The target was citrate synthase from Alphaproteobacteria.

Target sequence: MREEAASLVGRLVSAFGARQGDEPVHIRLAKGWKLEPASFDLIRRAMVLLADQELTNSVFAARIAASTGACLGACMLAGLAATSGPLHGGASIRVQGLLKEIDRTSADEVIQRHLESGWPIPGFGHYMYPDGDPPAASLLEAFEPRARLKRTIAKVSASTGLAPTIDLALATLADRYNLPDDAPFALFVIGRSLGWLAHSIEQVLANPGAMIRPRARYVGTPFQ

Starting minibinder sequence: MTYEEYYKELRRLYFELKESKNDPKKFAKIKSKLRKFLIDMLIDNLDLGIDVAFPIIQEYLGS

Backbone model:
Amino acid sequence: MREEAASLVGRLVSAFGARQGDEPVHIRLAKGWKLEPASFDLIRRAMVLLADQELTNSVFAARIAASTGACLGACMLAGLAATSGPLHGGASIRVQGLLKEIDRTSADEVIQRHLESGWPIPGFGHYMYPDGDPPAASLLEAFEPRARLKRTIAKVSASTGLAPTIDLALATLADRYNLPDDAPFALFVIGRSLGWLAHSIEQVLANPGAMIRPRARYVGTPFQ
Amino acid sequence: MTYEEYYKELRRLYFELKESKNDPKKFAKIKSKLRKFLIDMLIDNLDLGIDVAFPIIQEYLGS
């Protein structure tokens, strides 16, 4: 059990080019990405923001598994299963594709397409959540994006009323520091995994011997 | 931090958590502090952090 949980996170970290060793996870990644020491704290902050989650669906799944006495590896698997979309890398790829399209054409063309069609703009919030992700705002405040991308983000947000998502913030960080194409995905999956572990451990300590037993409450159409 | 320093702090947060059970606002605050401590420990010392947490989990699960 103990070896499985550490091995899973260790394999994720190594898969993204992190250096082997006993150094903190963020330093191993930053050194594998050949960042200067001045940037190490920024990578750590990104990981903390990603790990320090509210009670999301994936966190709840991990906590349910923890409440049954499941091993930490199983708790991570539960969180992973509940968050399967982010692990496909699709959001990251769509954000990168959007940025390349804007470079080839213009932000105005992308904005116009959104206004005419109503289709989502990758990397910018949903109408149900127009402020975007609070972690995204916190991360974007922690560094100075390249001027061109900073202006592009501001233009899209001003024209649409939509705020950046965490995927755009991670892509912006990767752009600023010339990180590998998979760095946004690496930060996301590693940070979330640490969060699932922390939540699972806290579940056990805060509720010793207590299994989560959700009670169903019907909120659907009454005609059934 | 060493194994003993992490273990001591984790146990301190656990006892603070138990003492706050009758104060929902404080209980929620201590849970948040515990999660932040766990995240820092795992980032700073992944393998050691798991080693610190595992015996405490086993003790309170009775396995």

All structures and outcomes reported here were predicted by computation, and none was verified by measurement.

The first candidate introduced D44K into the starting design, which served as the initial template, the best design so far. D44, on the binder's second helix, formed a salt bridge with target R44. Computed binding went down sharply. The lysine only grazed target E23 and P24, and binder D40 and I43 also lost their contacts with target R44. Reversing the charge beside this arginine probably unsettled the surrounding patch, and the edit was discarded.

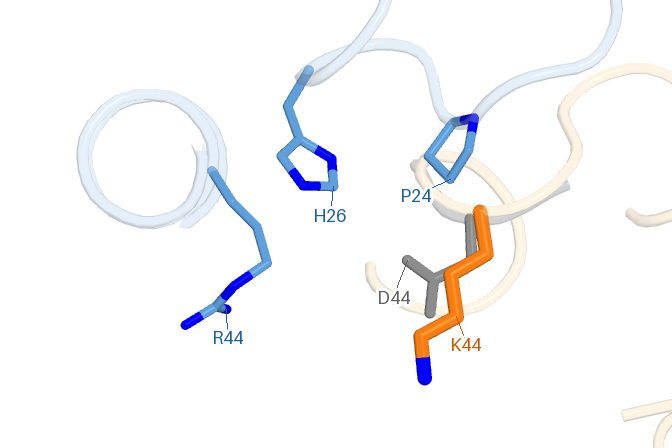
D44K with target P24, H26 and R44, showing the old side chain in gray, the new one in orange and the target residues in blue. Only one of the repeated predictions is pictured each time, with dashes for its possible hydrogen bonds; only those that persist from model to model count as bonds in the text.

The next candidate carried Y14F+I43R+D44H+L61G. In the template, Y14 lay against target L205, L61 met target V204, and D44 paired with target R44. I43 contacted target H26, R44 and L194 and shared a backbone hydrogen bond with target V25. The candidate scored far below the template and was dropped. F14 kept its contact, but R43 lost target L194, G61 hardly reached the target, and the salt bridges to target R44 disappeared. Trading negative for positive charge near that arginine was a plausible cause, although no edit was isolated.

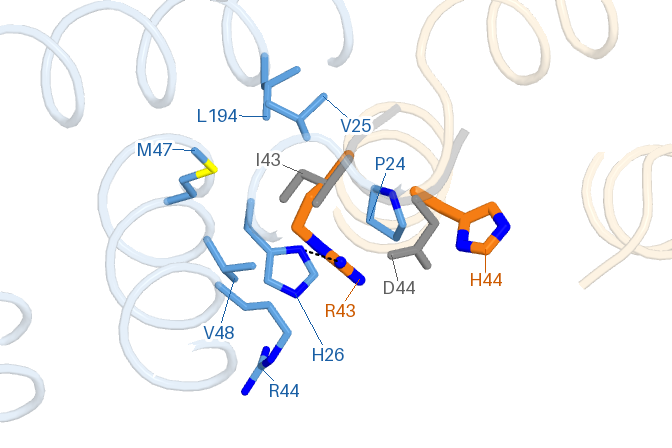
I43R and D44H with nearby target residues, including V25, H26, R44 and L194.

F54L changed a third-helix phenylalanine that rested on target M1 and R2. The edit was computed to be favorable, and this candidate became the template. L54 contacted target R2 and L72, while binder I57 gained target V204 and L205 and binder L46 gained target A6. The smaller side chain may have let the helix settle closer, outweighing the loss of the salt bridge between binder D51 and target R2.

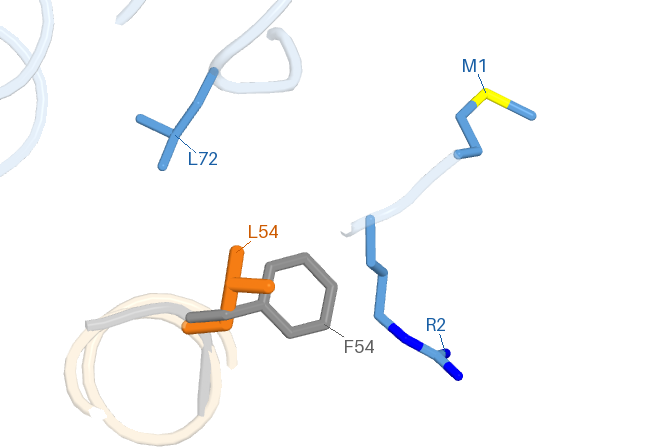
F54L beside target M1, R2 and L72.

F27R+R35H+K36R+D40F altered the second helix. F27 touched target A206, K36 paired with target D52, and D40 paired with target R44. R35 lay along target H199 and formed salt bridges with target D52 and E202. This candidate was expected to be a much weaker binder and was not kept. R27 hydrogen-bonded to the backbone of target A206, but H35 retained only target H199, and neither R36 nor F40 found a lasting partner. The combined loss of charge pairs probably accounted for the decline.

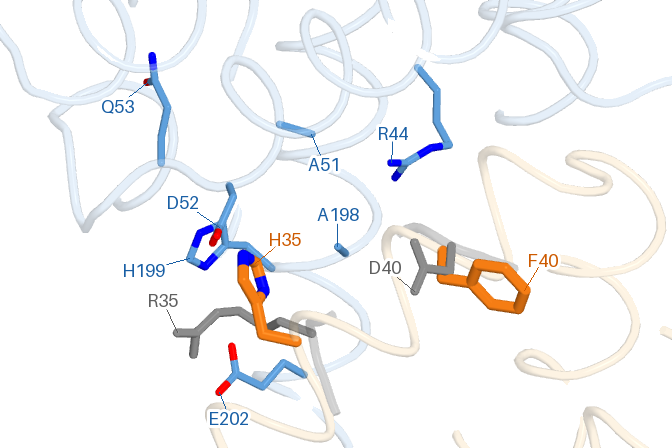
R35H and D40F with target residues including R44, D52, H199 and E202.

L34I exchanged a second-helix leucine, which contacted target E202 and L205, for its beta-branched isomer. Computed binding was essentially unchanged, and the template was retained. I34 stayed against target E202 but no longer reached L205, suggesting that this particular contact was dispensable.

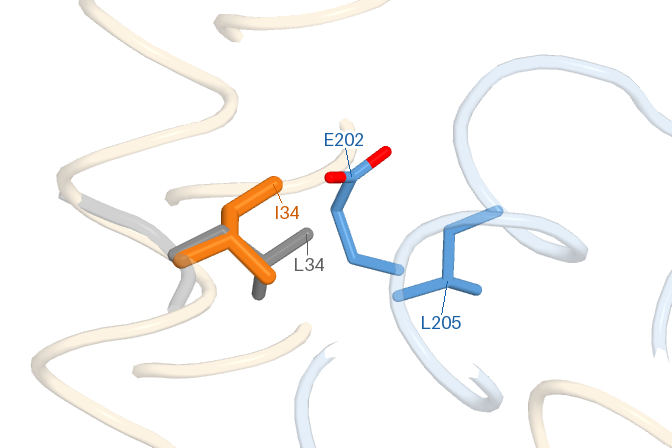
L34I beside target E202 and L205.

On the first helix, L17V shortened a side chain that rested on target L205 and A206. The candidate scored about level with the template and did not replace it. V17 kept only target A206, and binder L46 and I57 lost some packing, while binder Y60 gained contact with target V204 and a hydrogen bond to the backbone of target G209. These shifts may have offset one another.

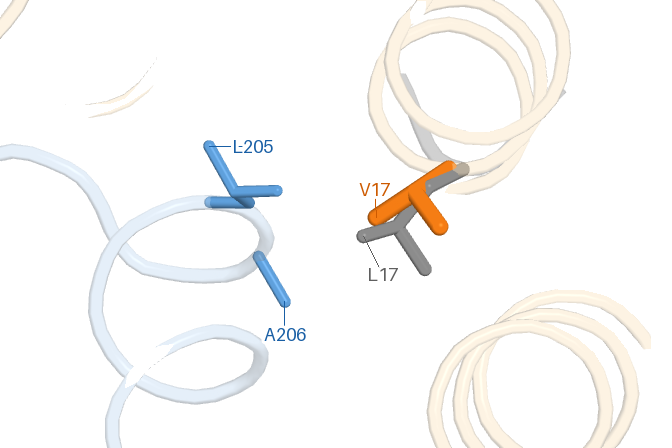
L17V beside target L205 and A206.

D40Y+Q58Y+Y60G+L61Y spanned the second and third helices. D40 formed its salt bridge with target R44, Q58 brushed target R2, Y60 lay on target P208, and L61 met target G69. Computed binding went down, so the edits were set aside. Y40 leaned on target R44 and V48, while Y58 made no persistent contact. G60 and Y61 hydrogen-bonded to the target backbone at G209 and A66, respectively. The new contacts may not have repaid the lost charge pair or the cost of placing a flexible glycine in a helix.

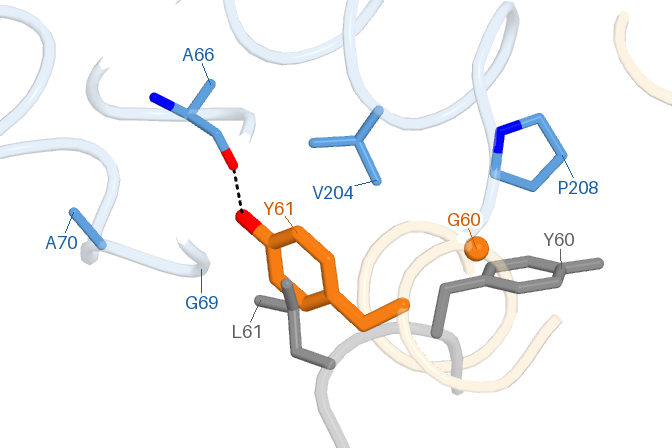
L61Y and Y60G with target A66, G69, A70, V204 and P208.

I57L modified a third-helix residue seated against target L72, V204 and L205. The edit was computed to be roughly neutral and was not adopted. Leucine preserved those contacts and added target I201, which binder A53 ceased to touch. This hydrophobic patch seemed to accept either isomer.

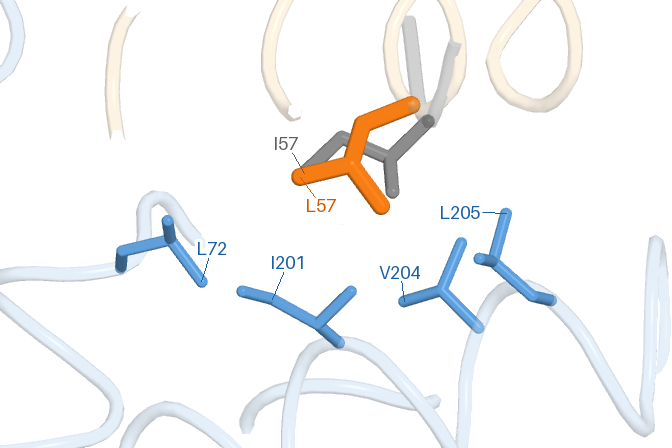
I57L among target L72, I201, V204 and L205.

L46I made the reverse exchange at the start of the third helix, where leucine contacted target A6, V9 and V25. The candidate was expected to bind about as well as the template, which stayed in place. Isoleucine reached the same residues, so nonpolar character and size probably mattered more here than branching.

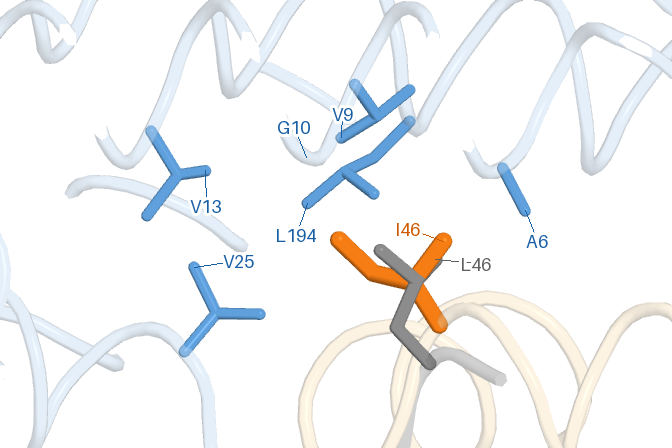
L46I with surrounding target residues, including A6, V9 and V25.

Another candidate combined R35E+I43M+D44H+D51E. R35 paired with target D52 and E202, I43 sat against target H26, R44 and L194, D44 paired with target R44, and D51 lay near the similarly charged target E3. It scored far below the template and was rejected. The binder could not be placed reliably on the target, so its new contacts were unknown. Turning a glutamate toward acidic partners while removing the charge of binder D44 offered a plausible, but unconfirmed, explanation.

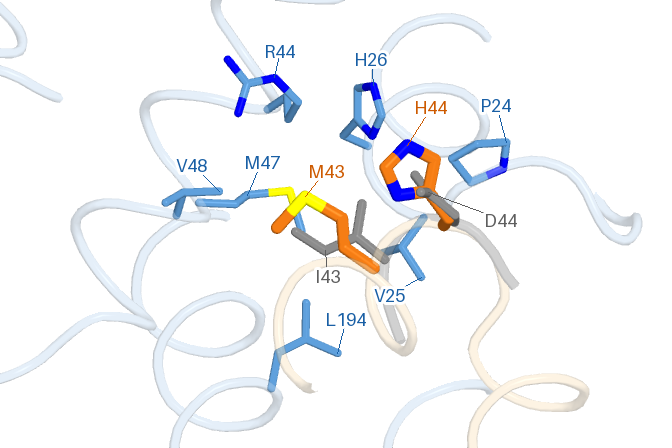
I43M and D44H with target residues including V25, H26, R44 and L194.

R35G removed the side chain that lay along target H199 and bridged target D52 and E202, close to the positive charge of target R63. The edit was computed to be strongly unfavorable, and arginine was retained. Glycine made only glancing contact with target E202, and binder L17, F27 and K31 lost packing around target L205 and A206. This single edit showed the importance of position 35 in the model, although lost salt bridges, lost packing and a less stable helix could all have contributed.

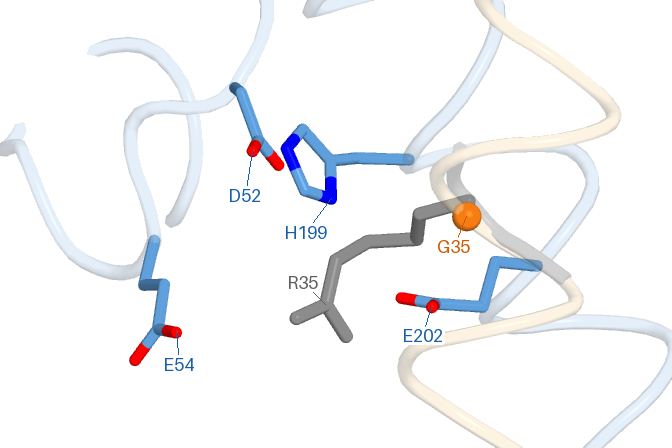
R35G with target D52, E54, H199 and E202.

In K21R+S32R+K36R+I43M, the original K21 and S32 had no stable target partners. K36 paired with target D52, and I43 contacted target H26, R44 and L194. Computed binding went up, and all four edits passed into the template. R21 hydrogen-bonded to the backbone of target A206, and R32 formed a salt bridge with target E54. M43 kept the isoleucine's contacts, including the backbone bond to target V25, and also reached target M47. R36 gave up the lysine's salt bridge and lay on target V48, near the like charge of target R44. Longer side chains finding new partners probably explained the gain, but no single edit could be credited.

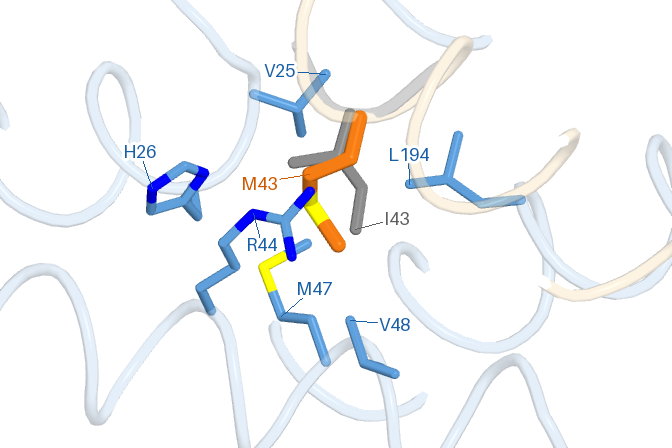
I43M among target V25, H26, R44, M47, V48 and L194.

L17F placed an aromatic ring where leucine touched target L205 and A206. The candidate scored below the new template and was discarded. F17 contacted the same residues, but binder L34 and R35 lost their packing against target E202, even as R35 gained a salt bridge with target D52. Since valine had been tolerated here, the extra bulk may have displaced the neighboring helix.

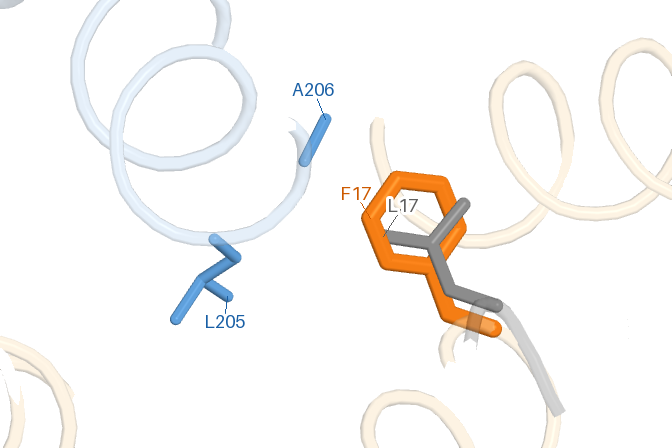
L17F beside target L205 and A206.

S63Q changed the binder's C-terminal residue, which had no lasting contact with the target. Computed binding stayed about the same, as did the interface, and serine was kept. Glutamine likewise found no partner, as might be expected of a loose chain end.

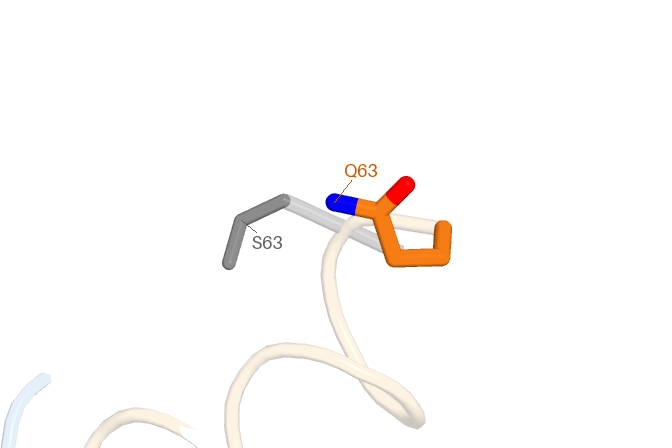
S63Q with the old binder laid onto the new pose and no target residue close enough to be drawn.

I57L was then tried on the updated template, where isoleucine still contacted target L72, V204 and L205. The candidate scored on a par with the template and was not carried forward. L57 exchanged target L205 for I201, while binder A53 lost target I201 and binder R35 lost a salt bridge with target E54. Similar hydrophobic coverage probably made the isomers interchangeable.

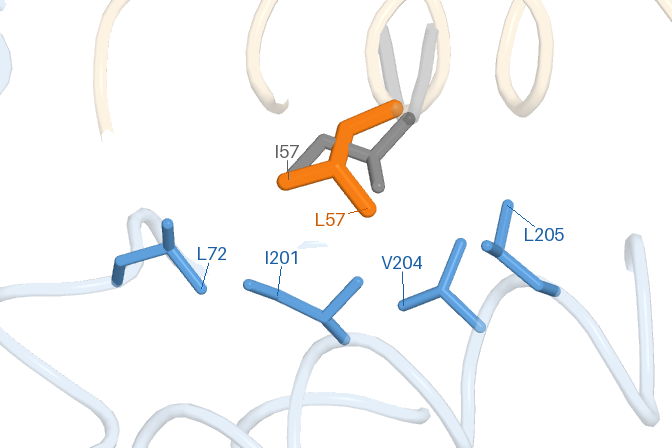
I57L with target L72, I201, V204 and L205.

R32A+L34F+L38N+L61E affected both charged and nonpolar contacts. R32 paired with target E54, L34 touched target E202, L38 sat on target A198 and I201, and L61 met target G69 and V204. The combination was computed to be highly unfavorable and was abandoned. F34 spread onto target I201 and L205, but A32 lost the salt bridge, N38 put a polar amide against the leucine's nonpolar partners, and E61 scarcely reached the surface. Polar groups are costly to strip of water, so those at hydrophobic sites probably added to the penalty of the missing charge pair.

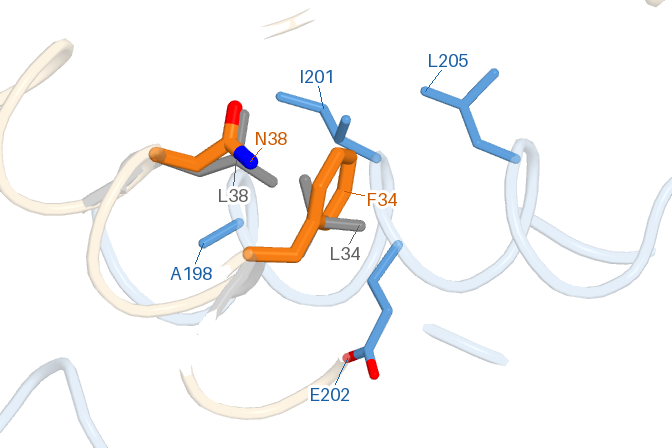
L34F and L38N with target A198, I201, E202 and L205.

L34F+L38I+M43L+L46V exchanged nonpolar residues for others of different shape. L34 contacted target E202, and L38 contacted target A198 and I201. M43 lay against target H26, R44, M47 and L194, and L46 against target A6, V9 and V25. The candidate was expected to be a weaker binder, so the template stood. F34 added target L205 and I38 kept its partners, but L43 lost target H26 and V46 lost target V25. As in the other candidate containing L34F, binder L17 lost target L205 and binder I57 lost target V204. Either shorter reach or crowding by the ring could have been responsible.

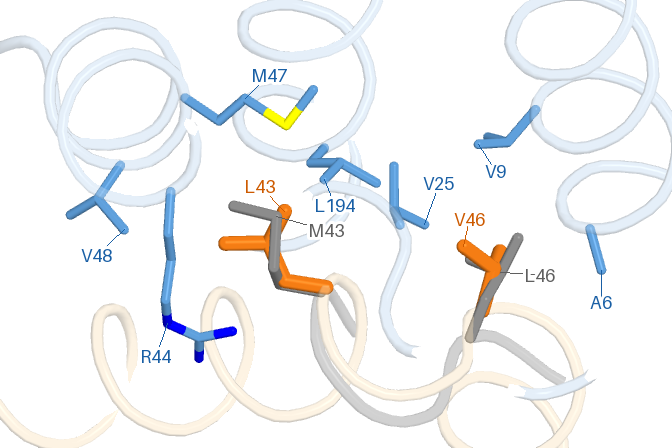
M43L and L46V with target residues including A6, V9, V25, M47 and L194.

The best design overall carried K21R+S32R+K36R+I43M+F54L. It was expected to be a stronger binder than the starting design, and its interface was predicted with confidence.

Final sequence: MTYEEYYKELRRLYFELKESRNDPKKFAKIKRKLRRFLIDMLMDNLDLGIDVALPIIQEYLGS

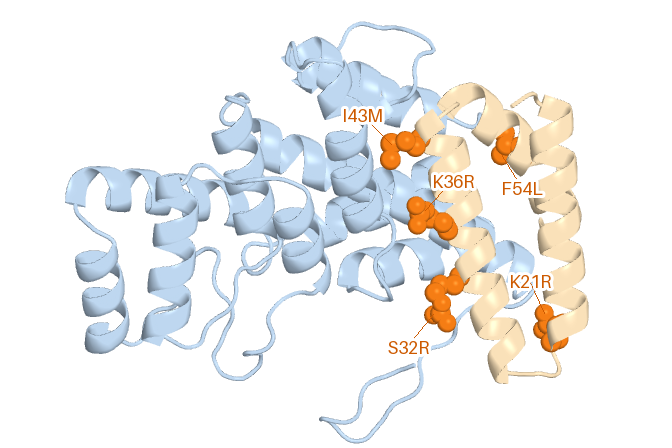
The whole final complex, with the target in pale blue, the binder in pale orange and the side chains that differ from the start as orange spheres.

Taken together, the predictions favored a hydrophobic binding face flanked by complementary charges on the second helix. The clearest preferences, each supported by a single edit, were for arginine at binder position 35, facing target E202 and its acidic neighbors, and aspartate at position 44, facing target R44. Binder D40 paired with the same arginine, and both candidates that replaced it scored lower, although they carried other edits. Arginines at binder positions 21, 32 and 36 and methionine at 43 were favored as a group.

On the nonpolar face, the predictions favored medium-sized aliphatic side chains. Leucine was preferred to phenylalanine at binder positions 17 and 54, valine was tolerated at 17, and either leucine or isoleucine served at 34, 46 and 57. The best design also kept L38 against target A198 and I201, and L61 against target G69 and V204. The predictions argued against lysine at binder position 44, glycine at 35 and added bulk at 17. Less directly, they also discouraged polar residues at 38 and 61 and side chains of shorter reach at 43 and 46.